# Antibody contacts on a CdiI immunity protein domain

The target was a CdiI immunity protein domain-containing protein from Sphingomonadaceae. Its site was a largely helical surface of charged and hydrophobic side chains, with an adjoining loop.

Target sequence: MMTTRKREQRELAQRRWPLLSNLIGCYFNEDFDILYGSLGGAVAAAAQDGALDHRRAILKEWRDWNSSVGAASDLRPELKKCFSIAVRFSKPEEARHLMDDIYDSLMEGIRGETHRDI

Starting antibody Fv: VH: EVQLVQSGAEVKKPGSSVKVSCKASGYNFNDYDISWVRQAPGQGLEWMGEIDPLIDLLYYAQKFQGRVTITADESTSTAYMELSSLRSEDTAVYYCARAIRPSDPALKYWGQGTLVTVSS VL: NFMLTQPHSVSESPGKTVTISCTRSSGSIGNAWVQWYQQRPGSAPTTVIYRNSERPSGVPDRFSGSIDSSSNSASLTISGLKTEDEADYYCQSTDADTKDQVFGGGTKLTVL

All structures and binding changes described here were predicted by computation, and none was measured. Numbering is sequential along each chain and follows no antibody scheme.

At the start, heavy-chain Asp33, Glu50 and Asp52 formed salt bridges with target Arg63, while heavy-chain Leu54 rested against target Met107 and Ile110. The light chain met the loop at target Ala71. Each design was made from the best sequence so far, called the parent sequence.

## The surface around target Arg63 and Tyr103

With heavy-chain aspartate 52 to phenylalanine and proline 102 to leucine introduced, predicted affinity rose. Asp52 had paired with target Arg63 and hydrogen-bonded to target Tyr103, whereas Phe52 lay against target Arg63 and Met107. Pro102 had rested on target Tyr103, whereas Leu102 touched target Met107 and made backbone hydrogen bonds to target Arg63 and Tyr103.

Among other changes, heavy-chain Asp56 gained a salt bridge to target Arg56, and heavy-chain Arg101 lost one to target Asp100. Better hydrophobic coverage of the methionine may have helped, although neither substitution was tested alone. Both were carried forward.

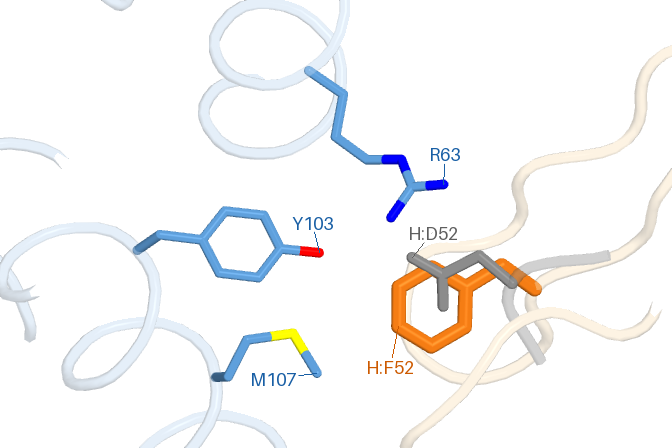
Heavy-chain aspartate 52 to phenylalanine, with the old side chain in gray, the new one in orange, and target Arg63, Tyr103 and Met107 in blue. Only one of the repeated predictions is pictured each time, with dashes for its possible hydrogen bonds; the discussion ignores those that don't recur across predictions.

Computed affinity following heavy-chain asparagine 30 to glycine and leucine 102 to phenylalanine was essentially unchanged. Position 30 had no stable target contact in either form. Phe102 kept the backbone hydrogen bonds to target Arg63 and Tyr103, which need no particular side chain, but lost the packing against target Met107. The larger ring offered no evident advantage, and the parent sequence was kept.

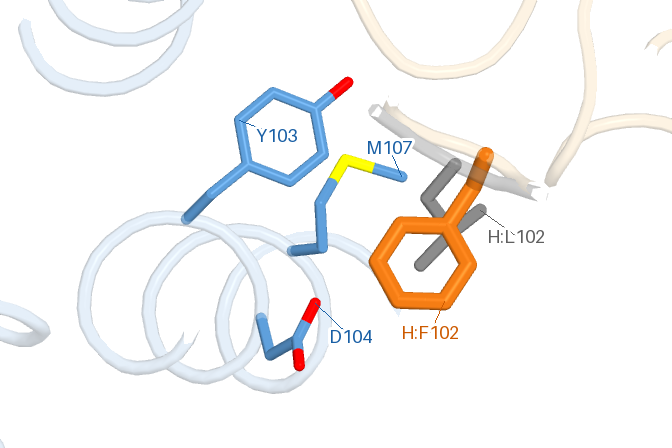
Heavy-chain leucine 102 to phenylalanine, beside target Tyr103, Asp104 and Met107.

## The periphery and the target loop

The heavy-chain alanine 106 to glutamate variant was built from the parent sequence and was predicted to be the stronger binder. Neither side chain made steady contact with the target. Light-chain Thr94 newly settled against target Ser67, so an indirect effect was possible, but the contacts did not establish a cause. Glu106 was carried forward.

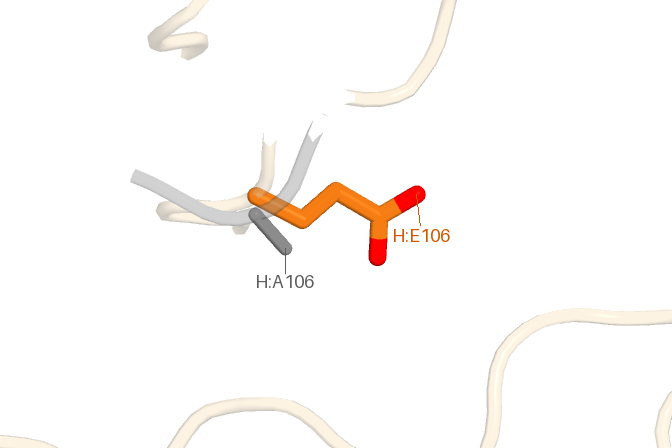
Heavy-chain alanine 106 to glutamate, with no target residue near enough to be drawn.

With light-chain asparagine 31 to serine introduced, modelled affinity held steady. Both small polar residues only grazed target Ser67, Ser68, Val69 and Ala71, which probably left little to gain or lose. The substitution was not retained.

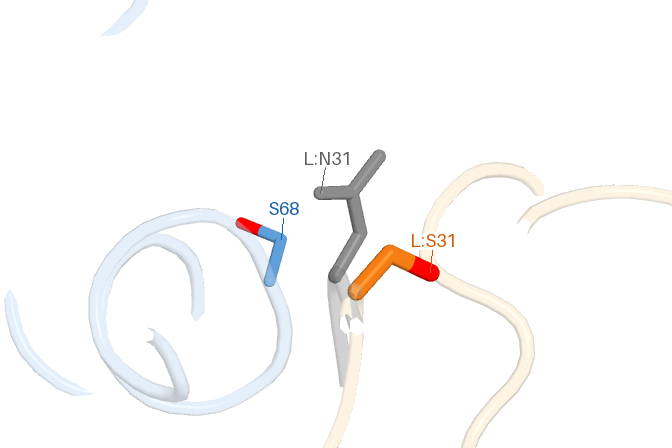
Light-chain asparagine 31 to serine, near target Ser68.

Predicted affinity following heavy-chain aspartate 33 to glutamate, together with light-chain asparagine 31 to serine, turned out lower. Glu33 preserved the salt bridge to target Arg63, and Ser31 still only brushed the loop. However, light-chain Arg51 lost its salt bridge to target Asp100, and light-chain Thr94 came away from target Ser67. Since the serine alone had been neutral, the longer acid was the likelier cause. Neither substitution was kept.

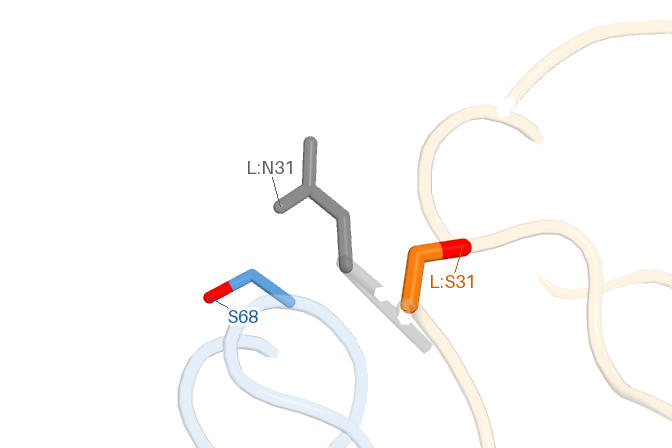
The light-chain asparagine 31 to serine substitution of this pair, with target Ser68.

## The heavy chain along target Met107 to His115

The variant with heavy-chain asparagine 30 to leucine and glutamate 50 to glycine was modelled as a stronger binder than the parent sequence. Leu30 packed against target His115, where Asn30 had found no steady partner. Gly50 gave up the glutamate's salt bridge to target Arg63.

The binder also shifted, bringing heavy-chain Asp31, Phe52 and Ile55 against target Met107, Leu59 and Lys60, respectively. Light-chain Arg51 moved away from the like-charged target Arg96, although heavy-chain Leu54 left target Thr114 and heavy-chain Asp56 lost a backbone hydrogen bond to target Lys60. New packing and reduced repulsion may have outweighed the losses. Both substitutions entered the parent sequence, their separate contributions unknown.

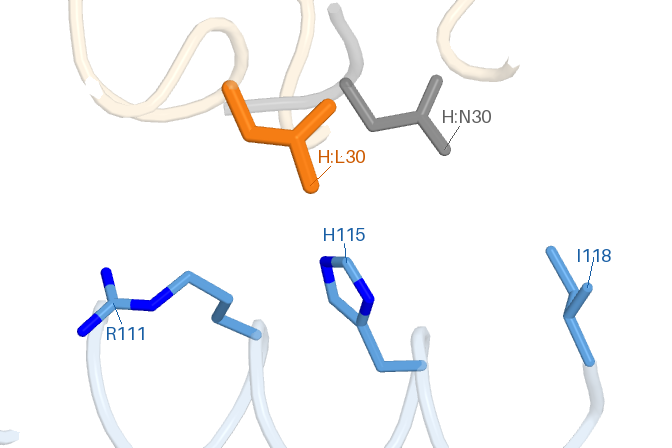
Heavy-chain asparagine 30 to leucine, with target Arg111, His115 and Ile118.

With heavy-chain aspartate 31 to leucine and tyrosine 59 to aspartate introduced, predicted affinity fell. Leu31 lay against target Met107 and Arg111 but could not reproduce the aspartate's salt bridge to that arginine. Asp59 lost the tyrosine's glancing contact with target Arg63. The missing charge pair was a plausible cause, though either substitution could have contributed, and both were dropped.

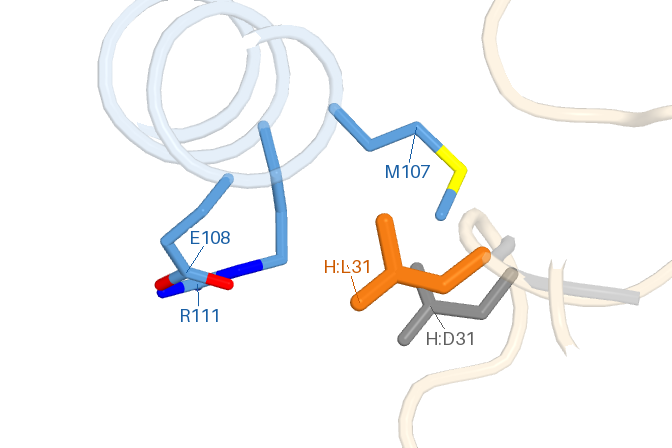
Heavy-chain aspartate 31 to leucine, facing target Met107, Glu108 and Arg111.

Computed affinity following heavy-chain leucine 54 to arginine and light-chain glycine 30 to alanine was lower. Arg54 kept the backbone hydrogen bond to target Arg56 and added a hydrogen bond to target Thr114. It also lost contact with target Met107 and placed a positive charge beside target Arg111, while heavy-chain Ile55 left target Leu59. Light-chain position 30 only skimmed target Ala71 in either form, so repulsion and poorer packing around Arg54 seemed the likelier explanation. The parent sequence stood.

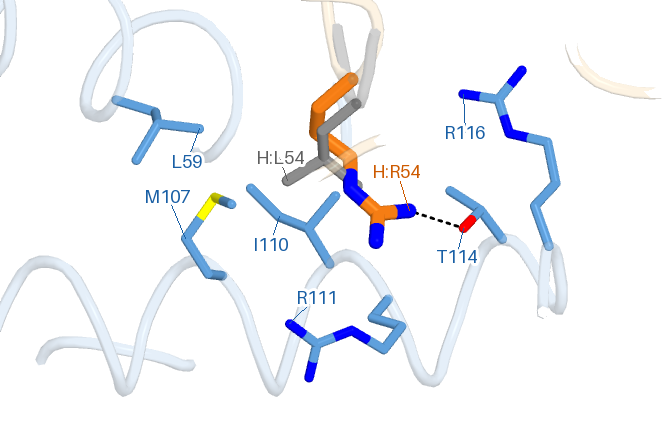
Heavy-chain leucine 54 to arginine, among target Leu59, Met107, Ile110, Arg111 and Thr114.

## Target Arg63 and its surroundings

The variant carrying heavy-chain phenylalanine 52 to isoleucine and light-chain alanine 96 to serine was predicted to bind more weakly than the parent sequence. Ile52 still touched target Arg63 but no longer reached target Leu59, while light-chain position 96 stayed at the fringe of target Ser67. Contacts formed elsewhere with target Arg63, but heavy-chain Asp31 and Ile55 lost their packing against target Met107 and Lys60. The shorter, branched side chain may have filled the space less well than the ring. Neither change was kept.

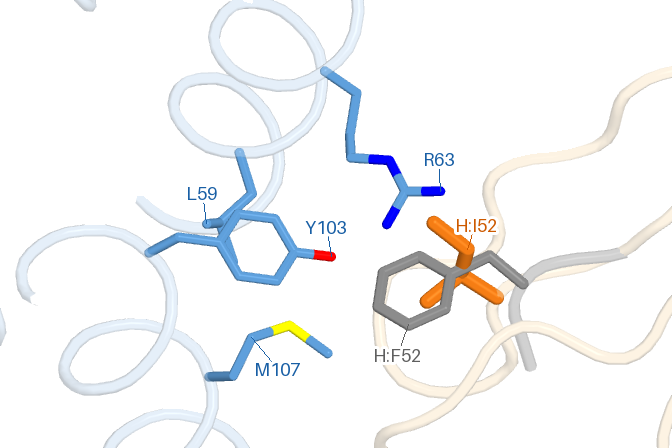
Heavy-chain phenylalanine 52 to isoleucine, with target Leu59, Arg63, Tyr103 and Met107.

With heavy-chain phenylalanine 52 to tyrosine and arginine 101 to lysine introduced, modelled affinity fell. Tyr52 retained the ring's contacts and added packing and a hydrogen bond with target Tyr103, and heavy-chain Tyr59 gained a hydrogen bond to target Arg63. Lys101 lost the arginine's packing against target Trp62 and only grazed target Asp100. That loss, or the cost of burying a hydroxyl, might have mattered, but the contacts gave no clear explanation. The pair was discarded.

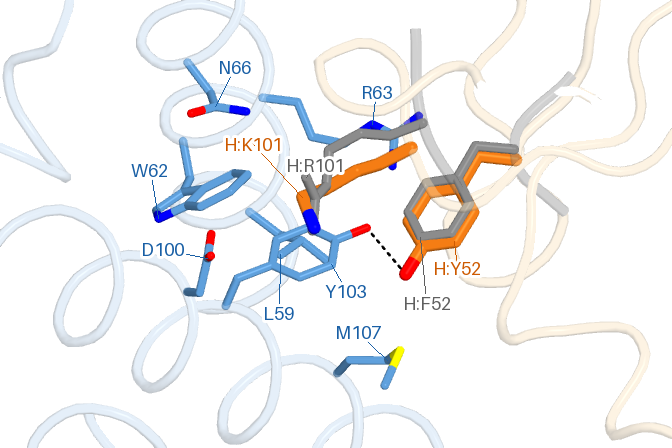
Heavy-chain phenylalanine 52 to tyrosine and arginine 101 to lysine, with target Leu59, Trp62, Arg63, Asp100 and Tyr103.

Predicted affinity following heavy-chain leucine 30 to asparagine and light-chain tryptophan 33 to phenylalanine turned out lower. Restoring the asparagine reduced the packing against target His115 to a faint touch. Phe33 still met target Ala71, though with a smaller ring. Less hydrophobic contact at either edge of the site could have accounted for the result, and the parent sequence was retained.

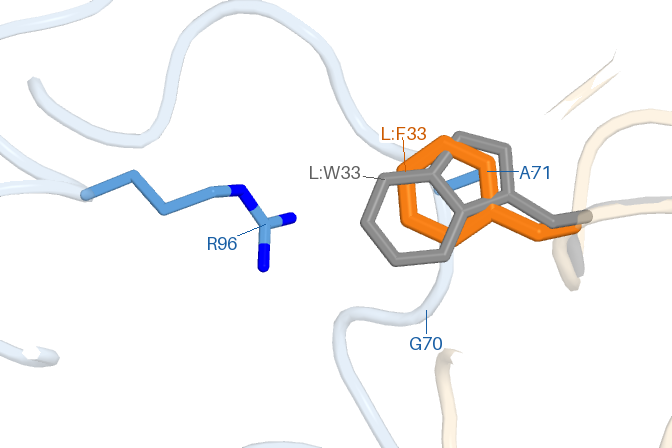
Light-chain tryptophan 33 to phenylalanine, near target Gly70, Ala71 and Arg96.

The variant with heavy-chain aspartate 33 to glutamine and arginine 101 to glutamate was built from the parent sequence and computed to be the weaker binder. Neutral Gln33 made a hydrogen bond to target Arg63 in place of the salt bridge, and Glu101 left target Trp62 without finding another partner. Heavy-chain Ser103 also lost its hold on target Asn66. New hydrogen bonds from heavy-chain Tyr59 and Leu102 apparently did not compensate, and neither substitution was adopted.

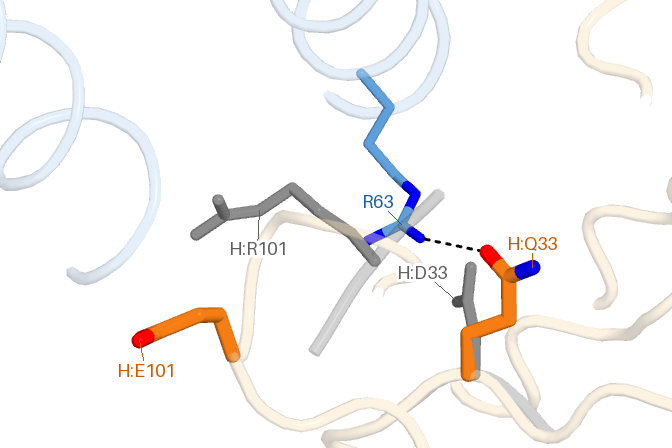
Heavy-chain arginine 101 to glutamate and aspartate 33 to glutamine around target Arg63, with the old binder laid onto the new pose.

With heavy-chain asparagine 28 to glutamate and arginine 101 to aspartate introduced, predicted affinity held steady. Glu28 packed against target Arg111, which the asparagine had only brushed. Asp101 lost the contact with target Trp62 and scarcely reached target Arg63 and Asn66. A gain may have offset a loss, or both changes may have mattered little. Arg101 therefore appeared replaceable in this setting, but the parent sequence stayed as it was.

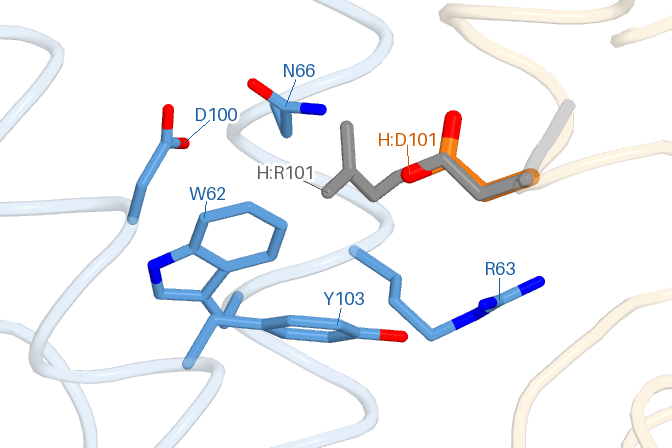
Heavy-chain arginine 101 to aspartate, with target Trp62, Arg63, Asn66, Asp100 and Tyr103.

Modelled affinity following heavy-chain aspartate 33 to glutamate alone was far lower. The salt bridge to target Arg63 survived, but heavy-chain Phe52, Leu54 and Arg101 lost their packing against target Leu59, Arg111 and Trp62, respectively. New contacts appeared at target Thr114 and Lys60. Because the charge was unchanged, the extra methylene probably forced the surrounding interface to rearrange, consistent with the earlier design containing Glu33. Aspartate was kept.

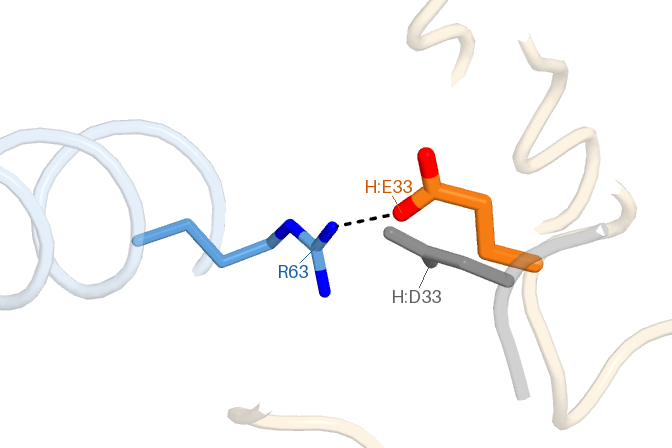
Heavy-chain aspartate 33 to glutamate, opposite target Arg63.

## The target His115 edge and Met107 patch

The heavy-chain leucine 30 to tyrosine variant was predicted to bind neither more strongly nor more weakly than the parent sequence. Tyr30 lay against target Arg116 instead of target His115. One packing contact seemed to stand in for another, suggesting some freedom of shape at this edge. Leucine was retained.

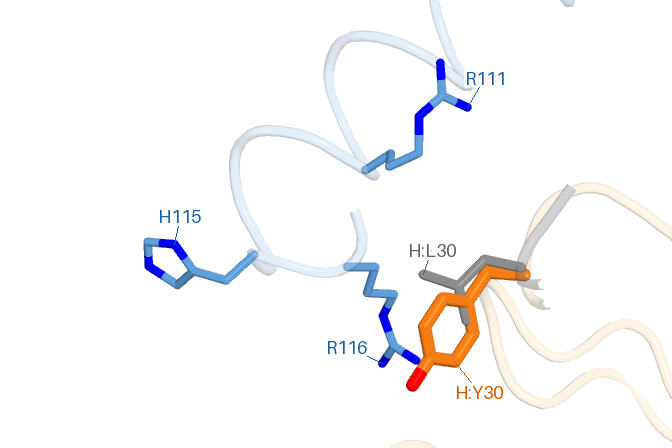
Heavy-chain leucine 30 to tyrosine, near target Arg111, His115 and Arg116.

With heavy-chain leucine 54 to aspartate and light-chain lysine 99 to arginine introduced, computed affinity fell sharply. Asp54 formed a salt bridge with target Arg56, but lost the backbone hydrogen bond to it and the packing against target Met107, Ile110 and Arg111. Heavy-chain Ile55 also left target Leu59.

Light-chain Arg99 behaved like the lysine, pairing with target Asp64, touching target Ser67 and sitting near the like-charged target Arg16. The loss thus probably came from putting a short, charged residue on a hydrophobic patch, although that substitution was not isolated. Neither was kept.

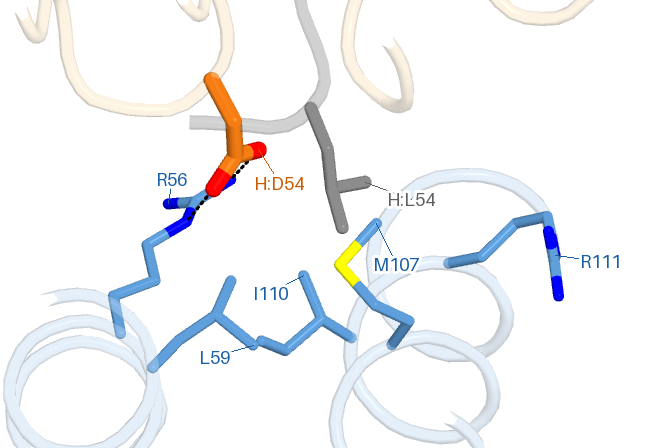
Heavy-chain leucine 54 to aspartate, with target Arg56, Leu59, Met107, Ile110 and Arg111.

## The whole interface

The best design carried five heavy-chain substitutions: asparagine 30 to leucine, glutamate 50 to glycine, aspartate 52 to phenylalanine, proline 102 to leucine and alanine 106 to glutamate. It was predicted to bind far better than the starting antibody, with moderate confidence in the modelled interface.

Best design: VH: EVQLVQSGAEVKKPGSSVKVSCKASGYNFLDYDISWVRQAPGQGLEWMGGIFPLIDLLYYAQKFQGRVTITADESTSTAYMELSSLRSEDTAVYYCARAIRLSDPELKYWGQGTLVTVSS VL: NFMLTQPHSVSESPGKTVTISCTRSSGSIGNAWVQWYQQRPGSAPTTVIYRNSERPSGVPDRFSGSIDSSSNSASLTISGLKTEDEADYYCQSTDADTKDQVFGGGTKLTVL

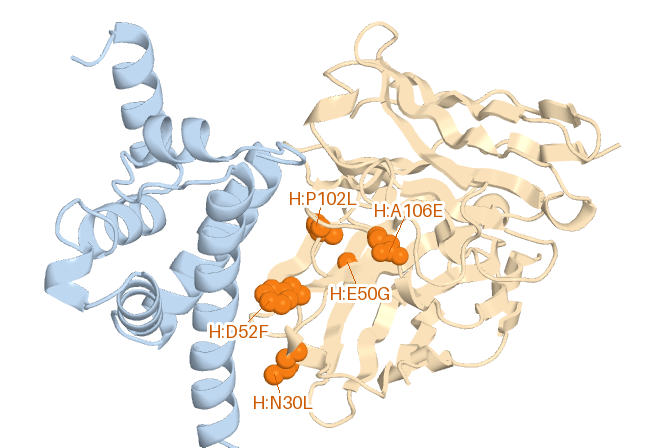
The whole complex, with the target in pale blue, the binder in pale orange and the side chains that differ from the start as orange spheres.

The predictions favored a short acid at heavy-chain position 33 to pair with target Arg63, surrounded by hydrophobic packing. That packing came from heavy-chain Phe52 against target Leu59 and Arg63, and heavy-chain Leu54 across target Met107, Ile110 and Arg111. Toward the edge, they favored heavy-chain Asp31 opposite target Arg111 and a bulky residue, leucine or tyrosine, at heavy-chain position 30. Heavy-chain Ile55 and Ser103 and light-chain Trp33 and Lys99 supplied supporting contacts that were never tested individually.

The clearest change to avoid was lengthening heavy-chain Asp33 to glutamate. Paired substitutions also argued, less directly, against either charge at heavy-chain position 54 and against removing the acids at heavy-chain positions 31 and 33. An added salt bridge or hydrogen bond did not ensure higher predicted affinity, particularly where packing was lost along with it.